Biochemist: The target is a PIN domain-containing protein from Pseudomonadota: MNLLLDTCTFLWMIWDEPKIRPAIRKLLIDPDNTLFLSTISLWEATAKYAAGRLEIRAPGPAWRHLVEQRDAHDIRPLLLDETSVAHVETLPFVHKDPFDRLLICQAIEHGLAIVTPDDHIRRYPIKTVWE

The starting nanobody, numbered sequentially along its chain, is: QVQLVESGGGLVQAGGSLRLSCAASGSISSTNSMGWYRQAPGKQRELVAAISSDGYIHYADSVKGRFTISRDNAKNTVYLQMNSLKPGDTAVYYCNLHLLVDRRIYQYWGQGTQVTVSS

Predicted structure:
Amino acid sequence: MNLLLDTCTFLWMIWDEPKIRPAIRKLLIDPDNTLFLSTISLWEATAKYAAGRLEIRAPGPAWRHLVEQRDAHDIRPLLLDETSVAHVETLPFVHKDPFDRLLICQAIEHGLAIVTPDDHIRRYPIKTVWE
Amino acid sequence: QVQLVESGGGLVQAGGSLRLSCAASGSISSTNSMGWYRQAPGKQRELVAAISSDGYIHYADSVKGRFTISRDNAKNTVYLQMNSLKPGDTAVYYCNLHLLVDRRIYQYWGQGTQVTVSS
Repeated sequence: MNLLLDTCTFLWMIWDEPKIRPAIRKLLIDPDNTLFLSTISLWEATAKYAAGRLEIRAPGPAWRHLVEQRDAHDIRPLLLDETSVAHVETLPFVHKDPFDRLLICQAIEHGLAIVTPDDHIRRYPIKTVWE
Repeated sequence: QVQLVESGGGLVQAGGSLRLSCAASGSISSTNSMGWYRQAPGKQRELVAAISSDGYIHYADSVKGRFTISRDNAKNTVYLQMNSLKPGDTAVYYCNLHLLVDRRIYQYWGQGTQVTVSS
């Protein structure tokens, strides 16, 4: 499967948080699956850190630490392309969060399932995985 | 290729109940969302409730606790149980389907069914 992580799932994965249940952990480590992280999620985490709403303990810049952790976990970057943006025109307006809606558009464009606990994202007509 | 047929609208007194149904026919992919929008005269069309093929539900704040959406996946049919109806619920109610096919969302609309709530 080709899997797109949301911001919180990525952070919990690199922090080895127990909030990721065994079934989801098995999915994330399965070598037959390919993991992606959107640059939108990197932006969201970095912005929260800069505003003091997210703690990241690292010897250097927080954004660099996040990128290094992404690479260490064999997670591929996913840049926001213009063809992904176009899907917003047909996306139902379930909620207002622009980060979530852009992430959903990327999942549609690239044929990805989103690994997320967020019920707002799961209400969209897309494939999501969580338990 | 996809057709949506609504039923169950009508005239009801305030405090009453109605049940709307919408049957989808044609090629319906497994990843979809069905729901209901409404439009009162002079107002924009608004989402009332939606249910994903996996059972995840959204309600507009104005209908929470009074309306219940459900679906029968075997019949590709969505239902809206409307209880405690108010004159402000008077609108044309449209069935809606969002269908994920081959990396694209397709949207389909029913013809609409009138709901009139008298005081």

Structural biologist: Every effect described here rests on how a prediction rates the interface, so structures and outcomes alike are computed, not measured.

Biochemist: What does Thr31Ile+His58Lys+His98Asn do to the binder?

Structural biologist: It is predicted to bind far worse. Originally, Thr31 in CDR1 rests against target Pro125 and Ile126, His58 in CDR2 against target Val94, and His98 in CDR3 against target Pro92 and Pro125. The mutant cannot be placed reliably, and no single mutation can be blamed.

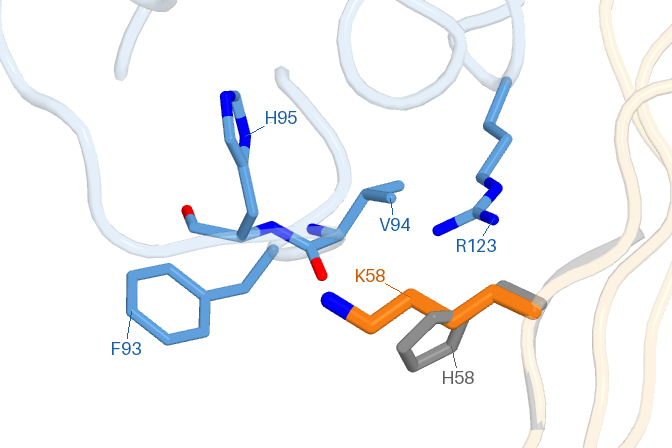
His58Lys is overlaid on the earlier pose near target Val94 and Arg123, with the old side chain gray, the new one orange and target residues blue. Only one of the repeated predictions is pictured each time, with dashes for its possible hydrogen bonds; the text follows the consensus of the predictions, so the two can differ.

Biochemist: How about Asn32Val+Arg103Lys+Ile105His?

Structural biologist: This is expected to reduce affinity greatly. Asn32 in CDR1 only grazes target Pro125, while CDR3's Arg103 and Ile105 meet target Gly111 and Ile108, respectively. Polar histidine may suit that hydrophobic Ile108 poorly, but there is no dependable pose to check.

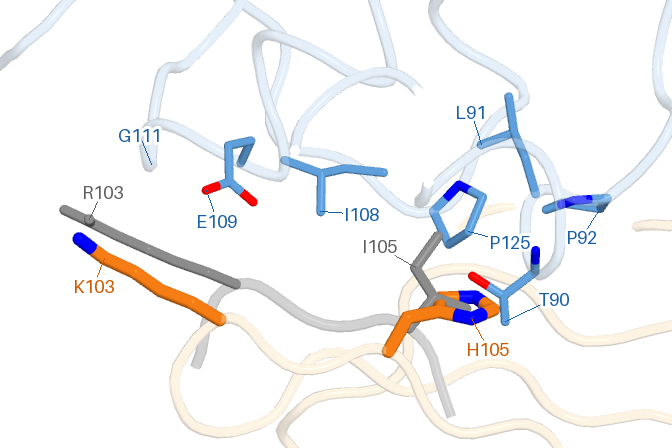
Ile105His+Arg103Lys is overlaid on the earlier pose beside target Ile108 and Gly111.

Biochemist: And Ser52Ile?

Structural biologist: It is predicted to bind worse, with an uncertain pose. Ser52 in CDR2 sits at the fringe of target Arg122 and Arg123, and a hydrocarbon side chain may be a poor match for those polar surroundings.

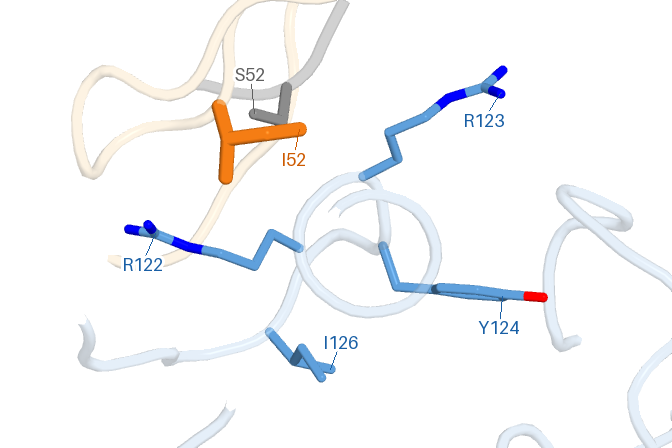
Ser52Ile is shown with target Arg122 and Arg123.

Biochemist: What does Asn32Val do alone?

Structural biologist: Reduced affinity is expected, though less severely than in the triple mutant. Asparagine's marginal contact with target Pro125 doesn't explain the loss, and valine's contacts are unresolved.

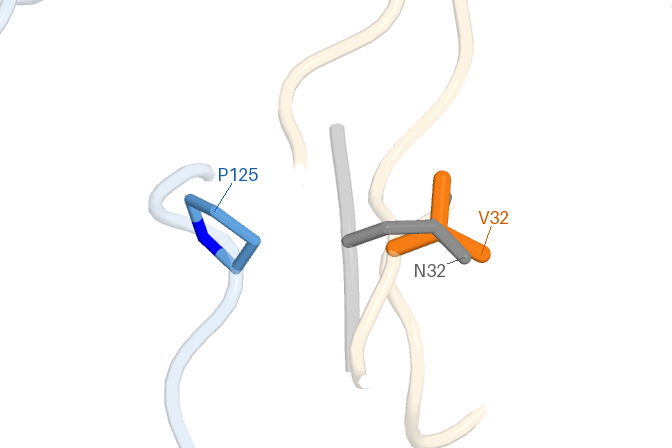
Asn32Val is shown near target Pro125.

Biochemist: What about Asn32Ile+Tyr56Phe+Arg103Gln?

Structural biologist: That design is predicted to bind worse and has no clear placement. Tyr56 in CDR2 lies along target Arg122 and Arg123, hydrogen bonding to the former. Phenylalanine lacks its hydroxyl, which could matter, but so could replacing Asn32 or shortening Arg103 beside target Gly111.

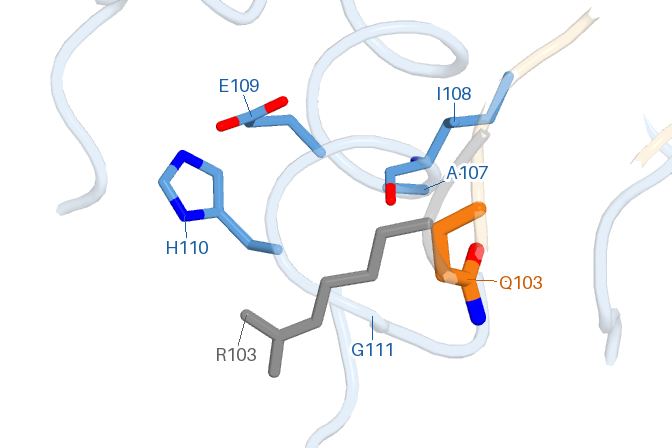
Arg103Gln appears with target Glu109, His110 and Gly111.

Biochemist: How does Ser52Gln fare?

Structural biologist: Predicted affinity is about unchanged, so the starting design remains the incumbent. Glutamine reaches the backbone of target Arg123 with a hydrogen bond, but binder Ile57 loses its own bond to that residue. Binder Tyr56 switches its bond from target Arg122 to Asp119, and binder Arg103 gains one to target Glu109's backbone. The gains and losses appear to cancel.

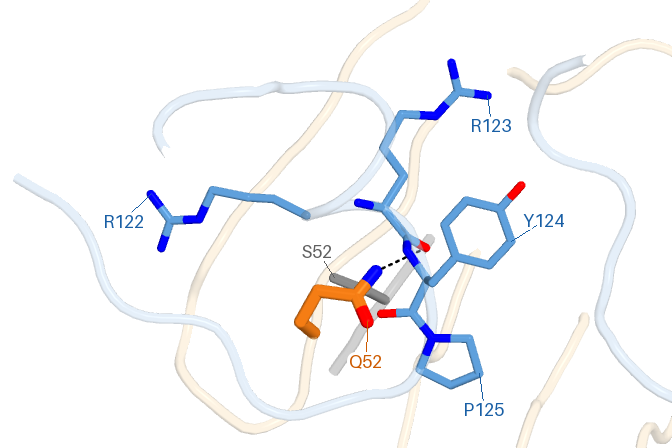
Ser52Gln is drawn beside target Arg122, Arg123 and Tyr124.

Biochemist: And His98Thr?

Structural biologist: It is expected to reduce affinity. Threonine may not replace the histidine ring's contacts with target Pro92 and Pro125, although the modelled complex is too uncertain to tell.

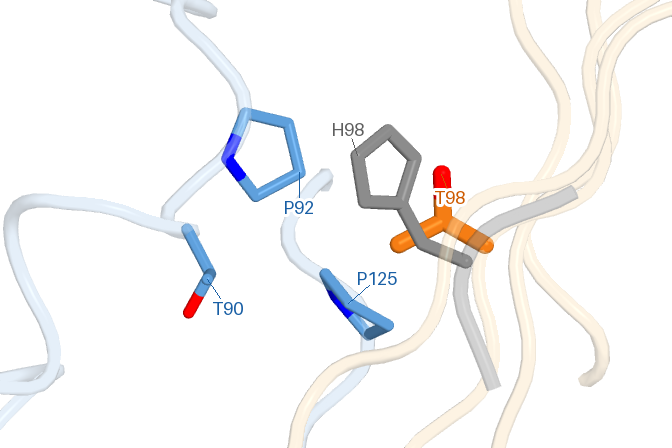
His98Thr is shown with target Pro92 and Pro125.

Biochemist: What happens with Leu100Lys?

Structural biologist: The nanobody is predicted to bind far worse, without a trustworthy pose. Leu100 in CDR3 leans on target Ile108, and burying a charge at such a hydrophobic contact is probably costly.

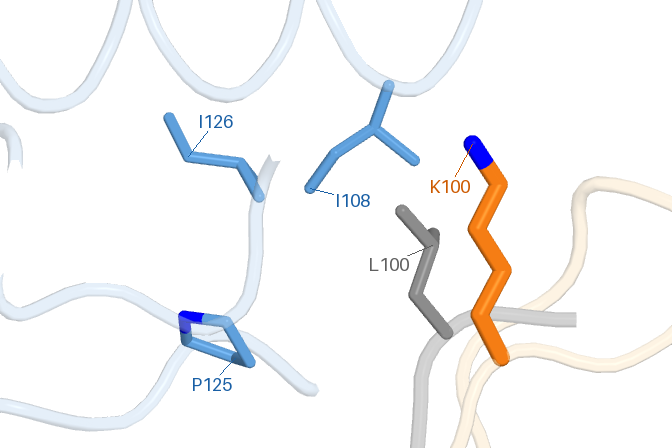
Leu100Lys is overlaid on the earlier pose near target Ile108 and Ile126.

Biochemist: What about Thr31Leu+Ser33Thr+His98Ser?

Structural biologist: It is predicted to bind better and becomes the incumbent. Leu31 keeps the contact with target Ile126 and trades Pro125 for Lys127. Thr33 in CDR1 touches target Pro125, as serine does, and adds a hydrogen bond to target Arg123's backbone. Ser98 retains target Pro92 but gives up Pro125. Elsewhere, framework Leu47 meets target Val94, binder His58 bonds to that valine's backbone, and binder Ser52 settles against target Arg123. The fit seems closer, but the credit cannot be divided among the mutations.

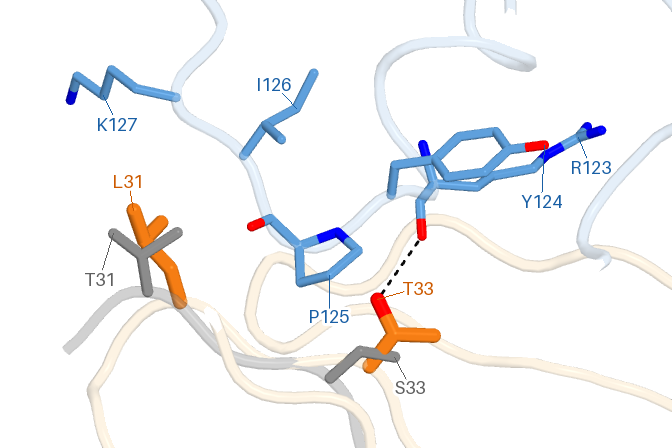
Thr31Leu+Ser33Thr is shown with target Arg123, Pro125, Ile126 and Lys127.

Biochemist: How about Ser52Asp+Leu100Ile+Arg103Leu?

Structural biologist: Affinity is expected to be sharply reduced. The mutations put a negative charge by target Arg123, alter the branching against target Ile108, and remove a positive charge by target Gly111. With no credible pose, any could be responsible.

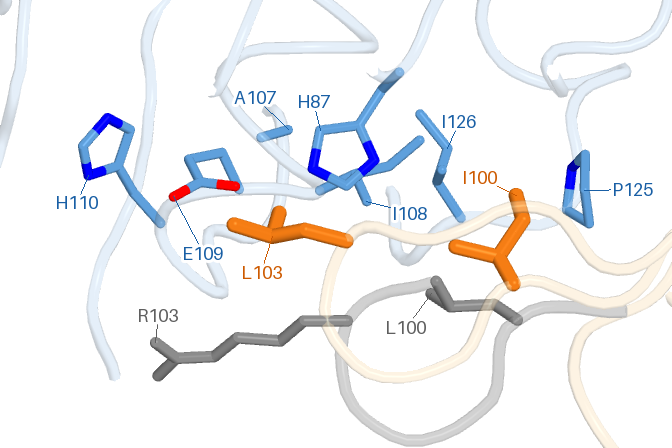
Arg103Leu+Leu100Ile is overlaid on the earlier pose near target Ile108 and Glu109.

Biochemist: And Gln107Asn?

Structural biologist: This mutation is expected to enhance affinity and is carried forward. Gln107 in CDR3 hydrogen bonds to target Thr90's backbone and touches target Pro92. Asparagine keeps only the bond, and binder Ile105 loses contact with target Pro125. The shorter amide may bond with less strain, but the contacts alone don't explain the gain.

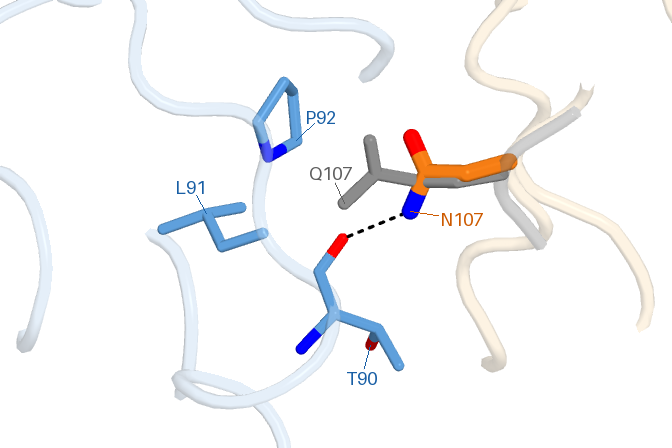
Gln107Asn appears beside target Thr90 and Pro92.

Biochemist: What does Ile57Thr do?

Structural biologist: It is predicted to bind about as well, and the incumbent stays. Either residue at this CDR2 position bonds to target Arg123 through its own backbone, which is probably why the swap matters little.

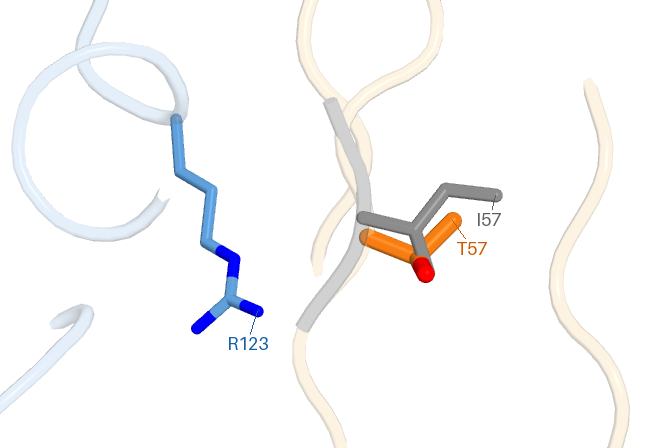
Ile57Thr is drawn with target Arg123.

Biochemist: What about Asn32Gly+Tyr56His+Leu100Phe?

Structural biologist: It is predicted to bind much worse, and its placement is unreliable. Glycine may loosen CDR1, histidine may not span target Asp119, Arg122 and Arg123 as Tyr56 does, and phenylalanine may crowd target Ile108 and Ile126 where Leu100 fits. These possibilities cannot be separated.

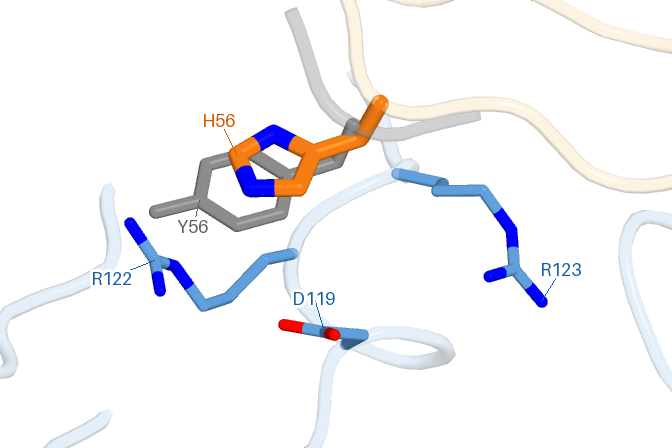
Tyr56His is shown with target Asp119, Arg122 and Arg123.

Biochemist: And Ser52Leu?

Structural biologist: Greatly reduced affinity is expected, with no convincing pose. The incumbent's serine sits against target Arg123. Since glutamine is tolerated in the starting design and isoleucine is not, lost polarity seems a likelier cause than size alone.

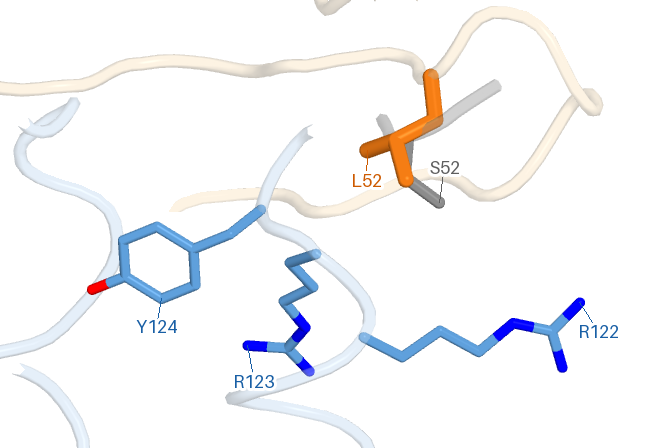
Ser52Leu appears near target Arg122, Arg123 and Tyr124.

Biochemist: How does His58Gly fare?

Structural biologist: It is predicted to bind far better and becomes the incumbent. Histidine touches and hydrogen bonds to both target Val94 and Arg123, whereas glycine only brushes Arg123. However, Ala50 in CDR2 now meets target Val94. Removing the ring may let the surfaces close together, outweighing the lost bonds.

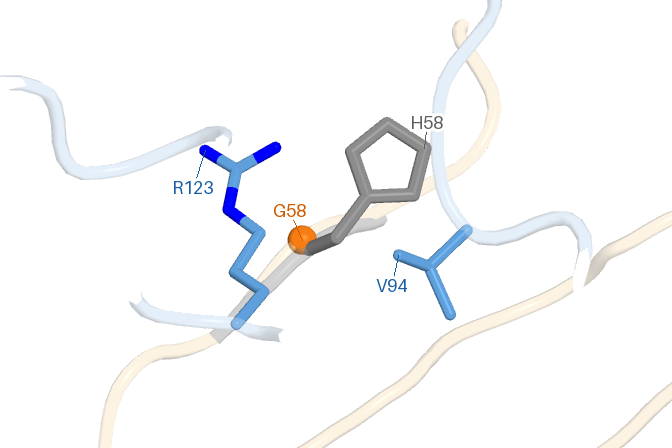
His58Gly is shown with target Val94 and Arg123.

Biochemist: What happens with Leu31Gly+Asn96Lys+Ile105Leu?

Structural biologist: It is expected to reduce affinity greatly. Gly31 gives up leucine's contacts with target Ile126 and Lys127 and scarcely reaches Pro125. Position 96 in CDR3 remains peripheral, but now carries a charge near target Pro92 and Phe93. Leu105 keeps target Thr90 and Ile108 and adds Leu91, while binder Tyr37 bonds to target Phe93's backbone. The lost packing or the new charge may outweigh those additions, though neither is isolated.

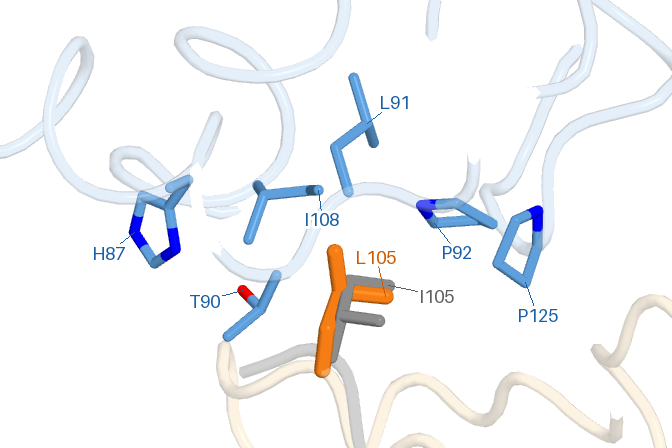
Ile105Leu is drawn with target Thr90, Leu91 and Ile108.

Biochemist: Which design is best overall?

Structural biologist: The one carrying Thr31Leu+Ser33Thr+His58Gly+His98Ser+Gln107Asn, which has a confidently modelled interface and is predicted to bind far better than the start: QVQLVESGGGLVQAGGSLRLSCAASGSISSLNTMGWYRQAPGKQRELVAAISSDGYIGYADSVKGRFTISRDNAKNTVYLQMNSLKPGDTAVYYCNLSLLVDRRIYNYWGQGTQVTVSS

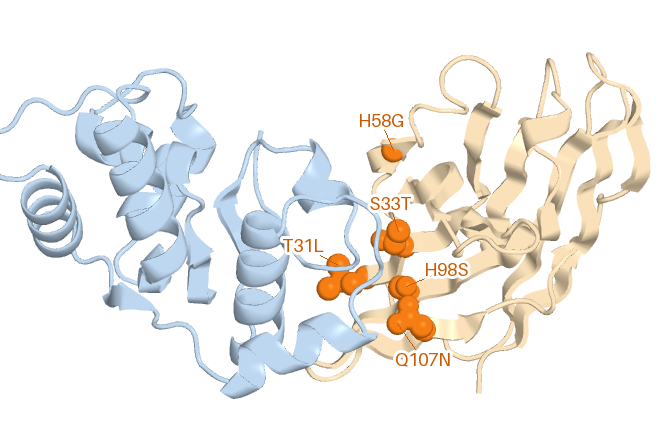
The whole final complex shows the target in pale blue and the binder in pale orange, with side chains that differ from the start as orange spheres.

Biochemist: So what does this target want from a binder?

Structural biologist: The predictions favor aliphatic side chains on its hydrophobic patches: binder Leu31, Leu100 and Ile105 around target Ile108 and Ile126, and binder Leu47 and Ala50 on target Val94, apparently given room by Gly58. Around target Arg122 and Arg123, they favor hydrogen bonds from binder Thr33, Tyr56 and the backbone at 57, with a neutral polar residue at 52. In CDR3, the favored design has a short amide at 107 for target Thr90's backbone, Ser98 against target Pro92, and Arg103 reaching target Glu109's backbone.

They disfavor isoleucine or leucine at binder position 52, lysine at 100, valine at 32 and threonine at 98. Preferences at 31, 33, 56, 103 and 105, and for serine at 98, are less certain, because those mutations appear only in combination.